**Client:** My target is a peptidase A2 domain-containing protein from candidate phyla bacteria, possibly just one domain of it.

Target sequence: MQYAKFPFTSIGKTYLGTISRPYALIEIGSKHISYWIPAEAIVDTGADYTLFPRNYADLLNVNLNIECKPDTTLGVGGSETIYLCKNLVKIKIGQWQKIVPVGFLERNDVPLLLGRLGCLEVFRLLFNNQITYFDGEK

Starting minibinder: QKMSFERLRNIILKGMKAKFRQFLAQKGLSDEEIDKELDEFAEEFRELMREYRESHGVSEELDPSTAQELLEELLELAKTALERFKRRFQ

Computed backbone of the complex, before any changes:
């Protein structure tokens, strides 16, 4: 069963050529809201966790101090706090919809990332001719 | 802690533009034509949000509960606006 497919999105030209990223059009929600927020996320098989900017916790009505566990992660600019949240955040990718464990970063100037845990690794995920396919067994 | 109205608007706009881009690509528009349509949509959307903010007396700084309530209403307005733009390509 194919849940979704998304062409890569061109983000511009560089000295090495045109760069295109595997963006997915998703919807995000939580157990605390009754609506879905459309979002664009980078499909990142190198990421352990699906990652959100800080402000998304407010939009999803997730209380980081009560409902998440803080941890430390190493980024390019040094260590930073990440808030690990399970059993609250919902993600739709085409017909696929699940509660996904996620991390909220402290800052807002980052893209949304789809990571492996409870998300990318449950698909037969294929990059082919600048299209990302989200396939399942059934 | 606080979210600005501008940031909330931009979050919604980014999501709606992604949906519109995918729709326009399915209609066979070139990248240049798509960019032009997205710019027109974005301009209209920003005007809608400015009018909404003024008519409802919404402050630029929002506490989390206010931002959540506004998000629901603004998403509905955004969906309506998007459907209006999509009808031009039926």
């Amino acid at each position: 069963m194919q849940y979704a497919k998304f062409p890569f999105t061109s983000i511009g030209k560089t000295y090495l050529g045109t760069i295109s990223r595997p963006y997915a059009l998703i919807e995000i929600g939580s157990k605390h809201i009754s609506y879905w927020i459309p979002a664009e996320a980078i499909v990142d098989t190198g990421a352990d966790y699906t990652l959100f900017p800080r402000n998304y916790a407010d939009l999803l009505n997730v209380n980081l101090n009560i409902e998440c566990k803080p941890d430390t992660t190493l980024g390019v600019g040094g260590s930073e706090t990440i808030y690990l949240c399970k059993n609250l955040v919902k993600i739709k990718i085409g017909q696929w919809q699940k509660i996904v464990p996620v991390g909220f970063l402290e800052r807002n100037d980052v893209p949304l990332l789809l990571g492996r845990l409870g998300c990318l690794e449950v698909f037969r995920l294929l990059f082919n001719n600048q299209i990302t396919y989200f396939d399942g067994e059934k | 802690q606080k979210m600005s109205f501008e940031r909330l608007r931009n979050i919604i706009l980014k999501g709606m533009k992604a949906k519109f881009r995918q729709f326009l690509a399915q209609k066979g528009l070139s990248d240049e034509e798509i960019d032009k349509e997205l710019d027109e949509f974005a301009e209209e959307f920003r005007e809608l949000m400015r009018e909404y903010r003024e008519s409802h007396g919404v402050s630029e700084e929002l506490d989390p509960s206010t931002a959540q309530e506004l998000l629901e209403e603004l998403l509905e307005l955004a969906k309506t606006a998007l459907e209006r733009f999509k009808r031009r390509f039926q």

Where is the site?

**Consultant:** The binder's first and third helices cover target Leu25, Tyr35, Ile37, Pro38, Tyr56 and Leu59, alongside polar Glu40, Asn55 and Asp58. All structures and binding outcomes here are predicted rather than measured.

**Client:** Round one is Leu48Glu, in the second helix, without steady target contact. What happens?

**Consultant:** Predicted affinity is essentially unchanged. Glutamate finds no partner either, and the start remains the working design.

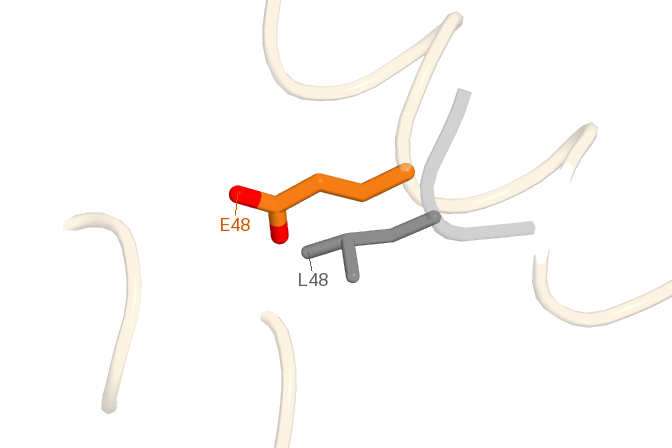
Leu48Glu, with no target residue near enough to draw; close-ups show old side chains gray, new ones orange and target residues blue. These views use one predicted model apiece and draw its polar contacts as dashes; a bond that most other predictions lack is treated as absent in the text.

**Client:** Round two combines Leu8Tyr, Gln22Met, Gln68Phe and Leu75Lys. Leu8 and Gln22 graze the target, Gln68 meets its Asn61, and Leu75 its Tyr35 and Pro38.

**Consultant:** The modelled interaction gets weaker, with no reliable placement. Lysine may suit that nonpolar patch poorly, but no replacement is isolated.

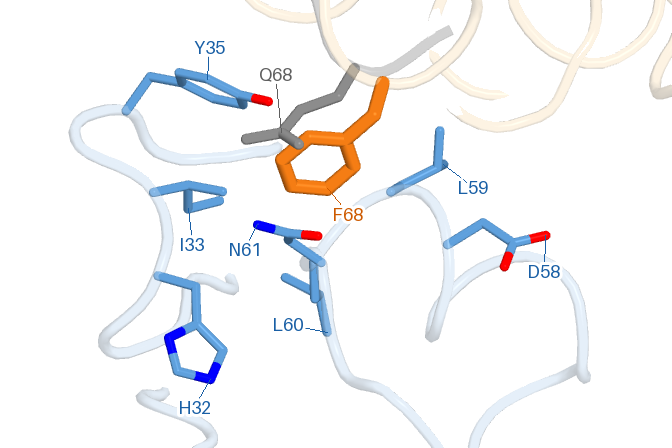
Gln68Phe beside target Tyr35 and Asn61.

**Client:** And Leu71Tyr? That leucine sits against target Tyr35, Ile37 and Leu59.

**Consultant:** Predicted affinity decreases. The pose is uncertain, though tyrosine is plausibly too bulky for this hydrophobic niche.

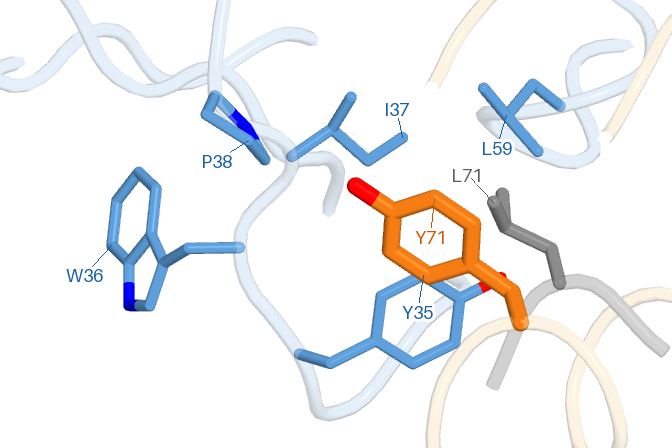
Leu71Tyr among target Tyr35, Ile37 and Leu59.

**Client:** What about Leu75His, a turn along the third helix, over target Tyr35 and Pro38?

**Consultant:** It weakens the modelled interaction, leaving no dependable pose. Polar histidine probably covers those rings less well than leucine.

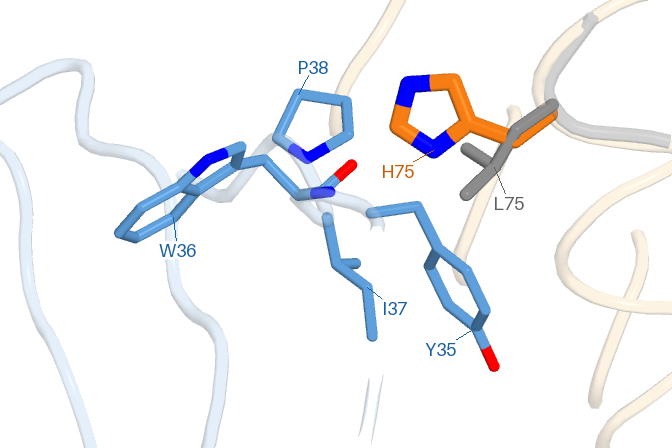
Leu75His near target Tyr35 and Pro38.

**Client:** Next come Arg7Lys, Met16Ile, Leu71Ile and Leu75Phe. Arg7 hydrogen-bonds to target Asn55, Met16 brushes target Pro38, and both leucines touch target Tyr35.

**Consultant:** Predicted affinity decreases, and the binder's position is unclear. Each replacement keeps its chemical class, so shape may matter.

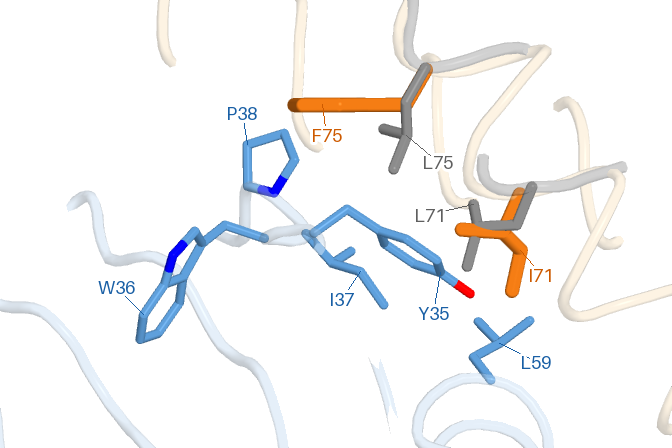
Leu71Ile and Leu75Phe with target Tyr35, Ile37 and Pro38.

**Client:** How does Ile11Leu fare, where the first helix rests on target Tyr56 and Leu59?

**Consultant:** The modelled interaction gets weaker, with no convincing arrangement. These side chains are isomers, which suggests that isoleucine's branching fits better.

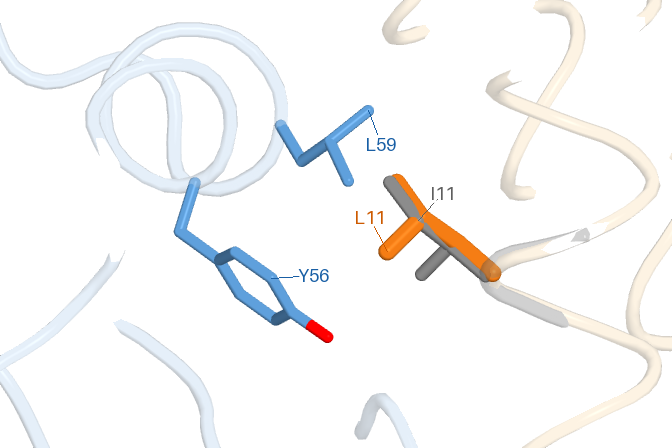
Ile11Leu beside target Tyr56 and Leu59.

**Client:** Round seven is Glu72Tyr. The glutamate lies against target Tyr35.

**Consultant:** Predicted affinity decreases. Without a trustworthy pose, the contacts cannot explain why.

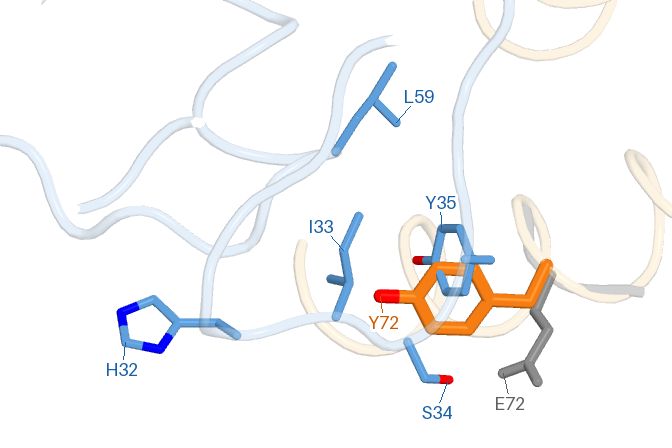
Glu72Tyr near target Ser34 and Tyr35.

**Client:** Now take Met3Gln, Arg7Glu, Arg21Asn and Gln68Glu. Met3 and Arg7 touch target Asn55, Arg21 forms a salt bridge with target Glu40, and Gln68 meets target Asn61.

**Consultant:** Predicted affinity holds about level, so the working design stays. Gln3 hydrogen-bonds to the target's Asp58 backbone and Glu68 leans on its Tyr35, perhaps offsetting the lost arginine contacts.

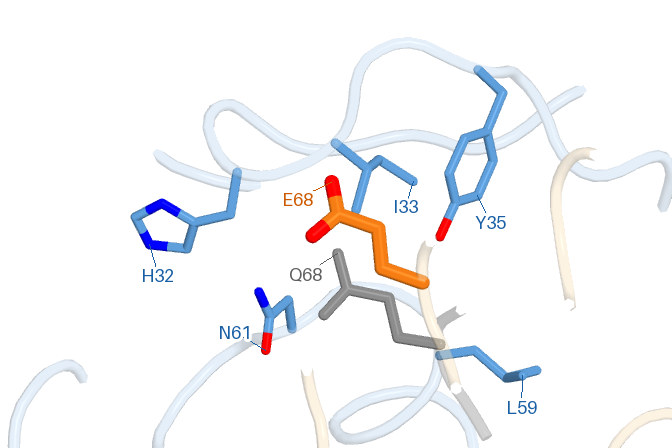
Gln68Glu with target Tyr35 and Asn61.

**Client:** What of Leu8Met, Gln22Lys, Glu72Lys and Leu75Phe? The first two positions skim the target; the others contact its Tyr35.

**Consultant:** Together they weaken the modelled interaction, and no clear pose emerges. Added positive charge or altered packing could be responsible.

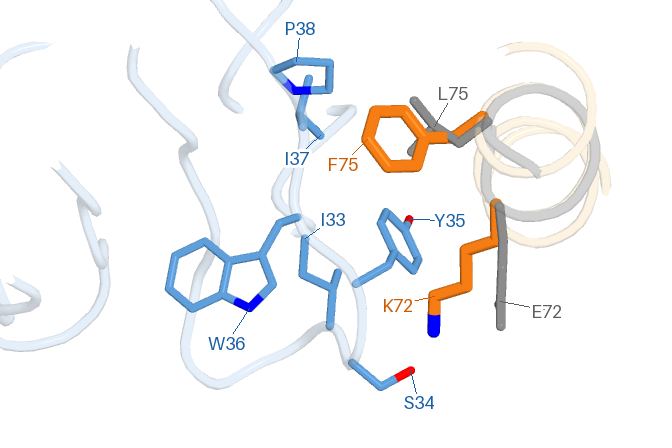
Glu72Lys and Leu75Phe near target Tyr35 and Pro38.

**Client:** Round ten brings Ile11Glu, Lys14Pro, Gln68Met and Leu75Ala. Ile11 and Leu75 cover hydrophobic patches, Lys14 grazes target Glu40, and Gln68 touches target Asn61.

**Consultant:** Predicted affinity decreases, with placement unresolved. A buried charge, a proline within a helix and reduced packing are all possible causes.

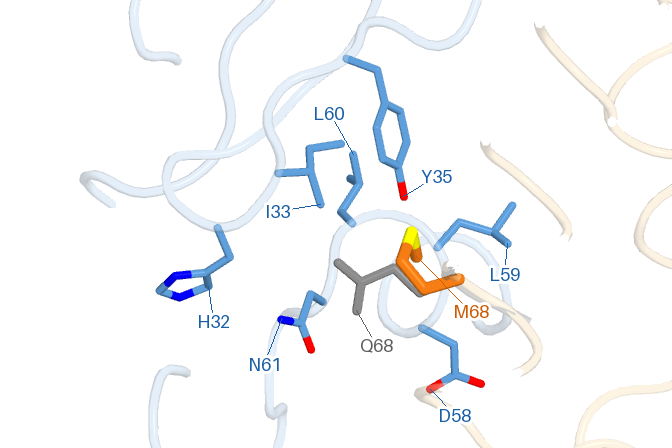
Gln68Met beside target Asp58 and Asn61.

**Client:** And Gln22Phe? This first-helix glutamine only just reaches target Lys5, Phe6 and Leu25.

**Consultant:** Predicted affinity increases greatly, and this becomes the working design. Phe22 nestles against target Phe6, Pro7, Tyr23 and Leu25, probably burying nonpolar surface that glutamine leaves exposed. Elsewhere, binder Met16 settles on target Pro38 and binder Arg21 on target Thr9, while binder Gln68 hydrogen-bonds to the target's Asp58 backbone.

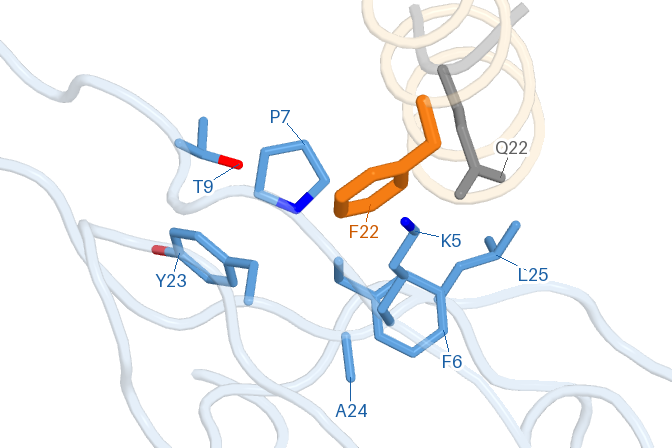
Gln22Phe among target Phe6, Pro7, Tyr23 and Leu25.

**Client:** On that background come Arg21His, Asp31Thr, Glu72Tyr and Leu75Phe. Arg21 contacts target Thr9, Asp31 brushes target Ser10, and the other two meet target Tyr35.

**Consultant:** The modelled interaction gets weaker. The binder sits differently, with His21 on target Asn108 and Asp109, Tyr72 hydrogen-bonded to target Glu27, and Phe75 on target Leu25, Pro38 and Ala39. These contacts apparently fail to make up for the original arrangement.

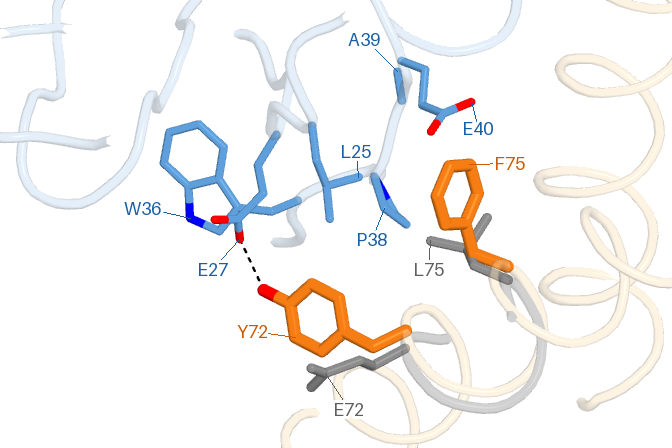
Glu72Tyr and Leu75Phe with target Leu25, Glu27 and Pro38.

**Client:** What about Met3Trp, Phe22Leu, Glu72Asp and Leu75Phe? Met3 touches target Asn55 and Leu59, Phe22 the patch around target Phe6, and the others target Tyr35.

**Consultant:** Predicted affinity decreases sharply, without a credible pose. Losing the ring at binder position 22 is a likely contributor, though the other replacements may share the blame.

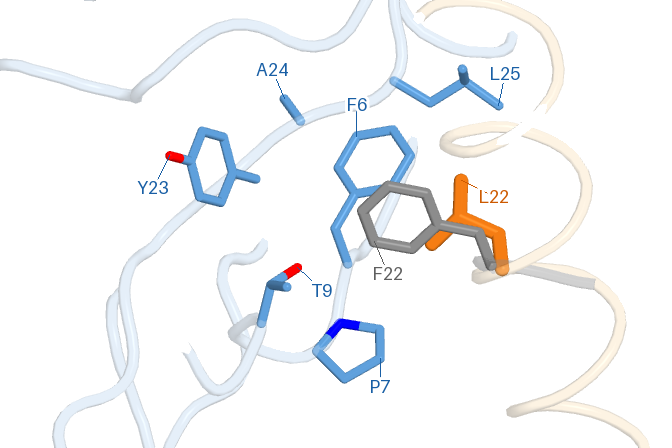
Phe22Leu among target Phe6, Tyr23 and Leu25.

**Client:** Round fourteen is Ala18Pro, where the first helix lies against target Glu40.

**Consultant:** The modelled interaction gets much weaker, and placement is unreliable. Proline lacks the backbone hydrogen needed for helical bonding, so it probably distorts the helix carrying binder Phe22.

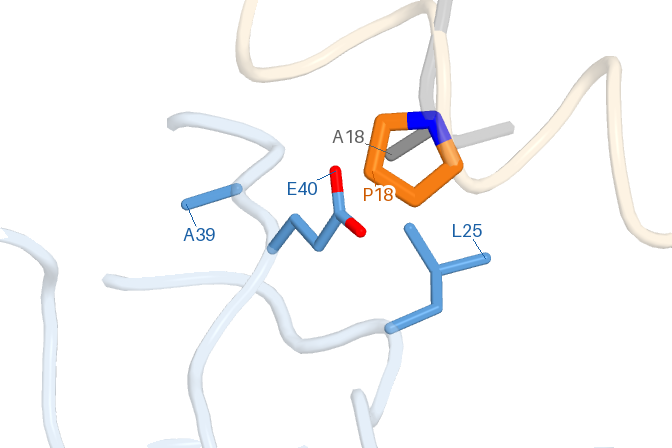
Ala18Pro near target Leu25 and Glu40.

**Client:** And Gln1Met, Met3Phe, Met16Trp and Arg21Tyr? Gln1 grazes target Asp58, Met3 meets target Asn55 and Leu59, and the others target Pro38 and Thr9, respectively.

**Consultant:** There is a large decrease in predicted affinity. Binder Phe3 rests on target Asp58 and Leu59, and binder Tyr21 hydrogen-bonds to the target's Phe8 backbone. However, binder Leu71 loses target Ile37, and binder Leu75 loses target Pro38. The bulkier rings may disturb packing, but the contacts hardly explain so large a drop.

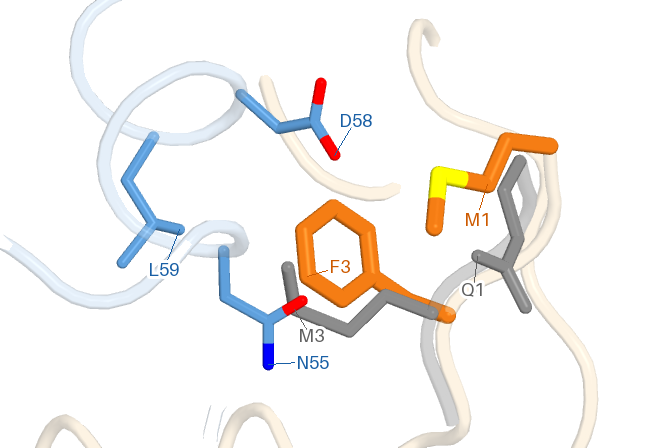
Gln1Met and Met3Phe beside target Asn55, Asp58 and Leu59.

**Client:** Next are Met3Ile, Arg7Asp, Arg21Lys and Ala25Gln. Met3 and Arg21 have those same partners, Arg7 now only brushes target Asn55 and Asn108, and Ala25 skims target Pro7.

**Consultant:** The modelled interaction gets stronger, and all four enter the working design. Binder Lys21 hydrogen-bonds to target Thr9 and forms a salt bridge with target Glu40. Binder Gln25 lies on target Pro7 and hydrogen-bonds to the target's Phe8 backbone. Ile3 keeps methionine's partners, while Asp7 makes little contact. The new polar bonds plausibly help, although no replacement can be credited alone.

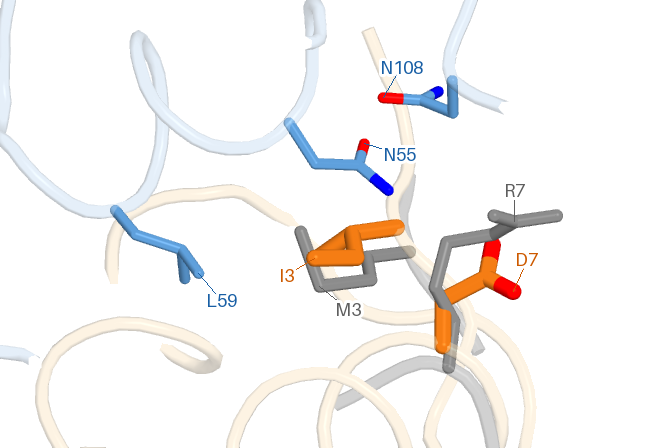
Met3Ile and Arg7Asp near target Asn55, Leu59 and Asn108.

**Client:** What does Lys21Glu do, given that lysine's bonds to target Thr9 and Glu40?

**Consultant:** Predicted affinity decreases, so lysine stays. Glutamate loses those bonds and puts a negative charge near target Glu40, which probably repels it. Binder Phe22 also slips off target Tyr23 and Ala24.

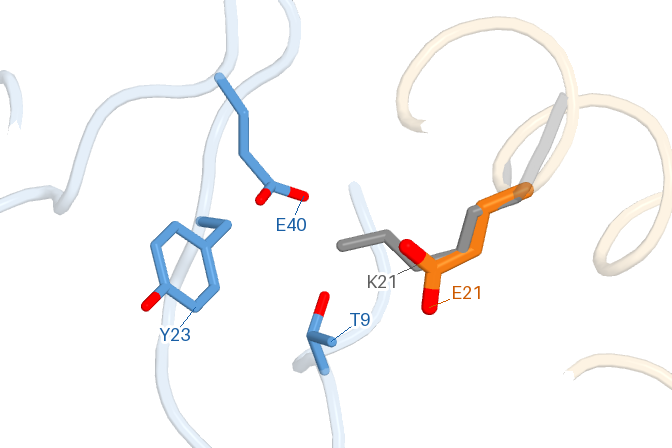
Lys21Glu with target Thr9, Tyr23 and Glu40.

**Client:** Which design comes out best overall?

**Consultant:** The one carrying Met3Ile, Arg7Asp, Arg21Lys, Gln22Phe and Ala25Gln, with a confidently modelled interface and predicted affinity far above the start.

Its sequence: QKISFEDLRNIILKGMKAKFKFFLQQKGLSDEEIDKELDEFAEEFRELMREYRESHGVSEELDPSTAQELLEELLELAKTALERFKRRFQ

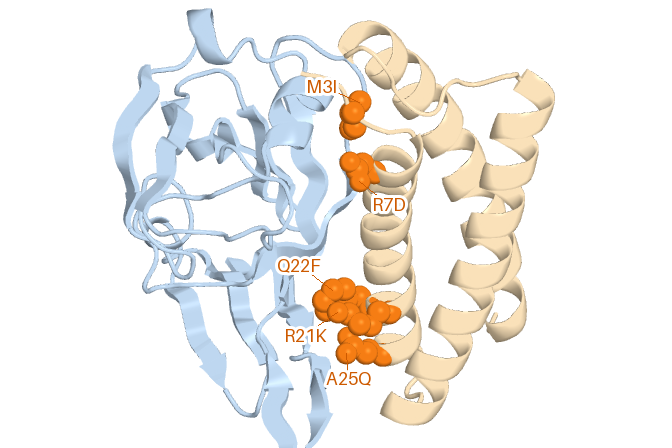
The final complex, with the target pale blue, the binder pale orange and side chains differing from the start as orange spheres.

**Client:** So what does this target want from a binder?

**Consultant:** Most clearly, the predictions favor phenylalanine at binder position 22, against target Phe6, Pro7, Tyr23 and Leu25. Nearby, they favor Lys21 facing target Thr9 and Glu40, and Gln25 reaching the target backbone, though those two arrive as part of a group.

They also favor keeping the binder's aliphatic contacts: Ile11 on target Tyr56 and Leu59, and Leu71 and Leu75 around target Tyr35, with binder Glu72 alongside. They disfavor a negative charge at binder position 21, proline within the first helix, tyrosine at 71 or 72, and histidine at 75. Even leucine at 11 lowers predicted affinity, so match shape as well as hydrophobicity.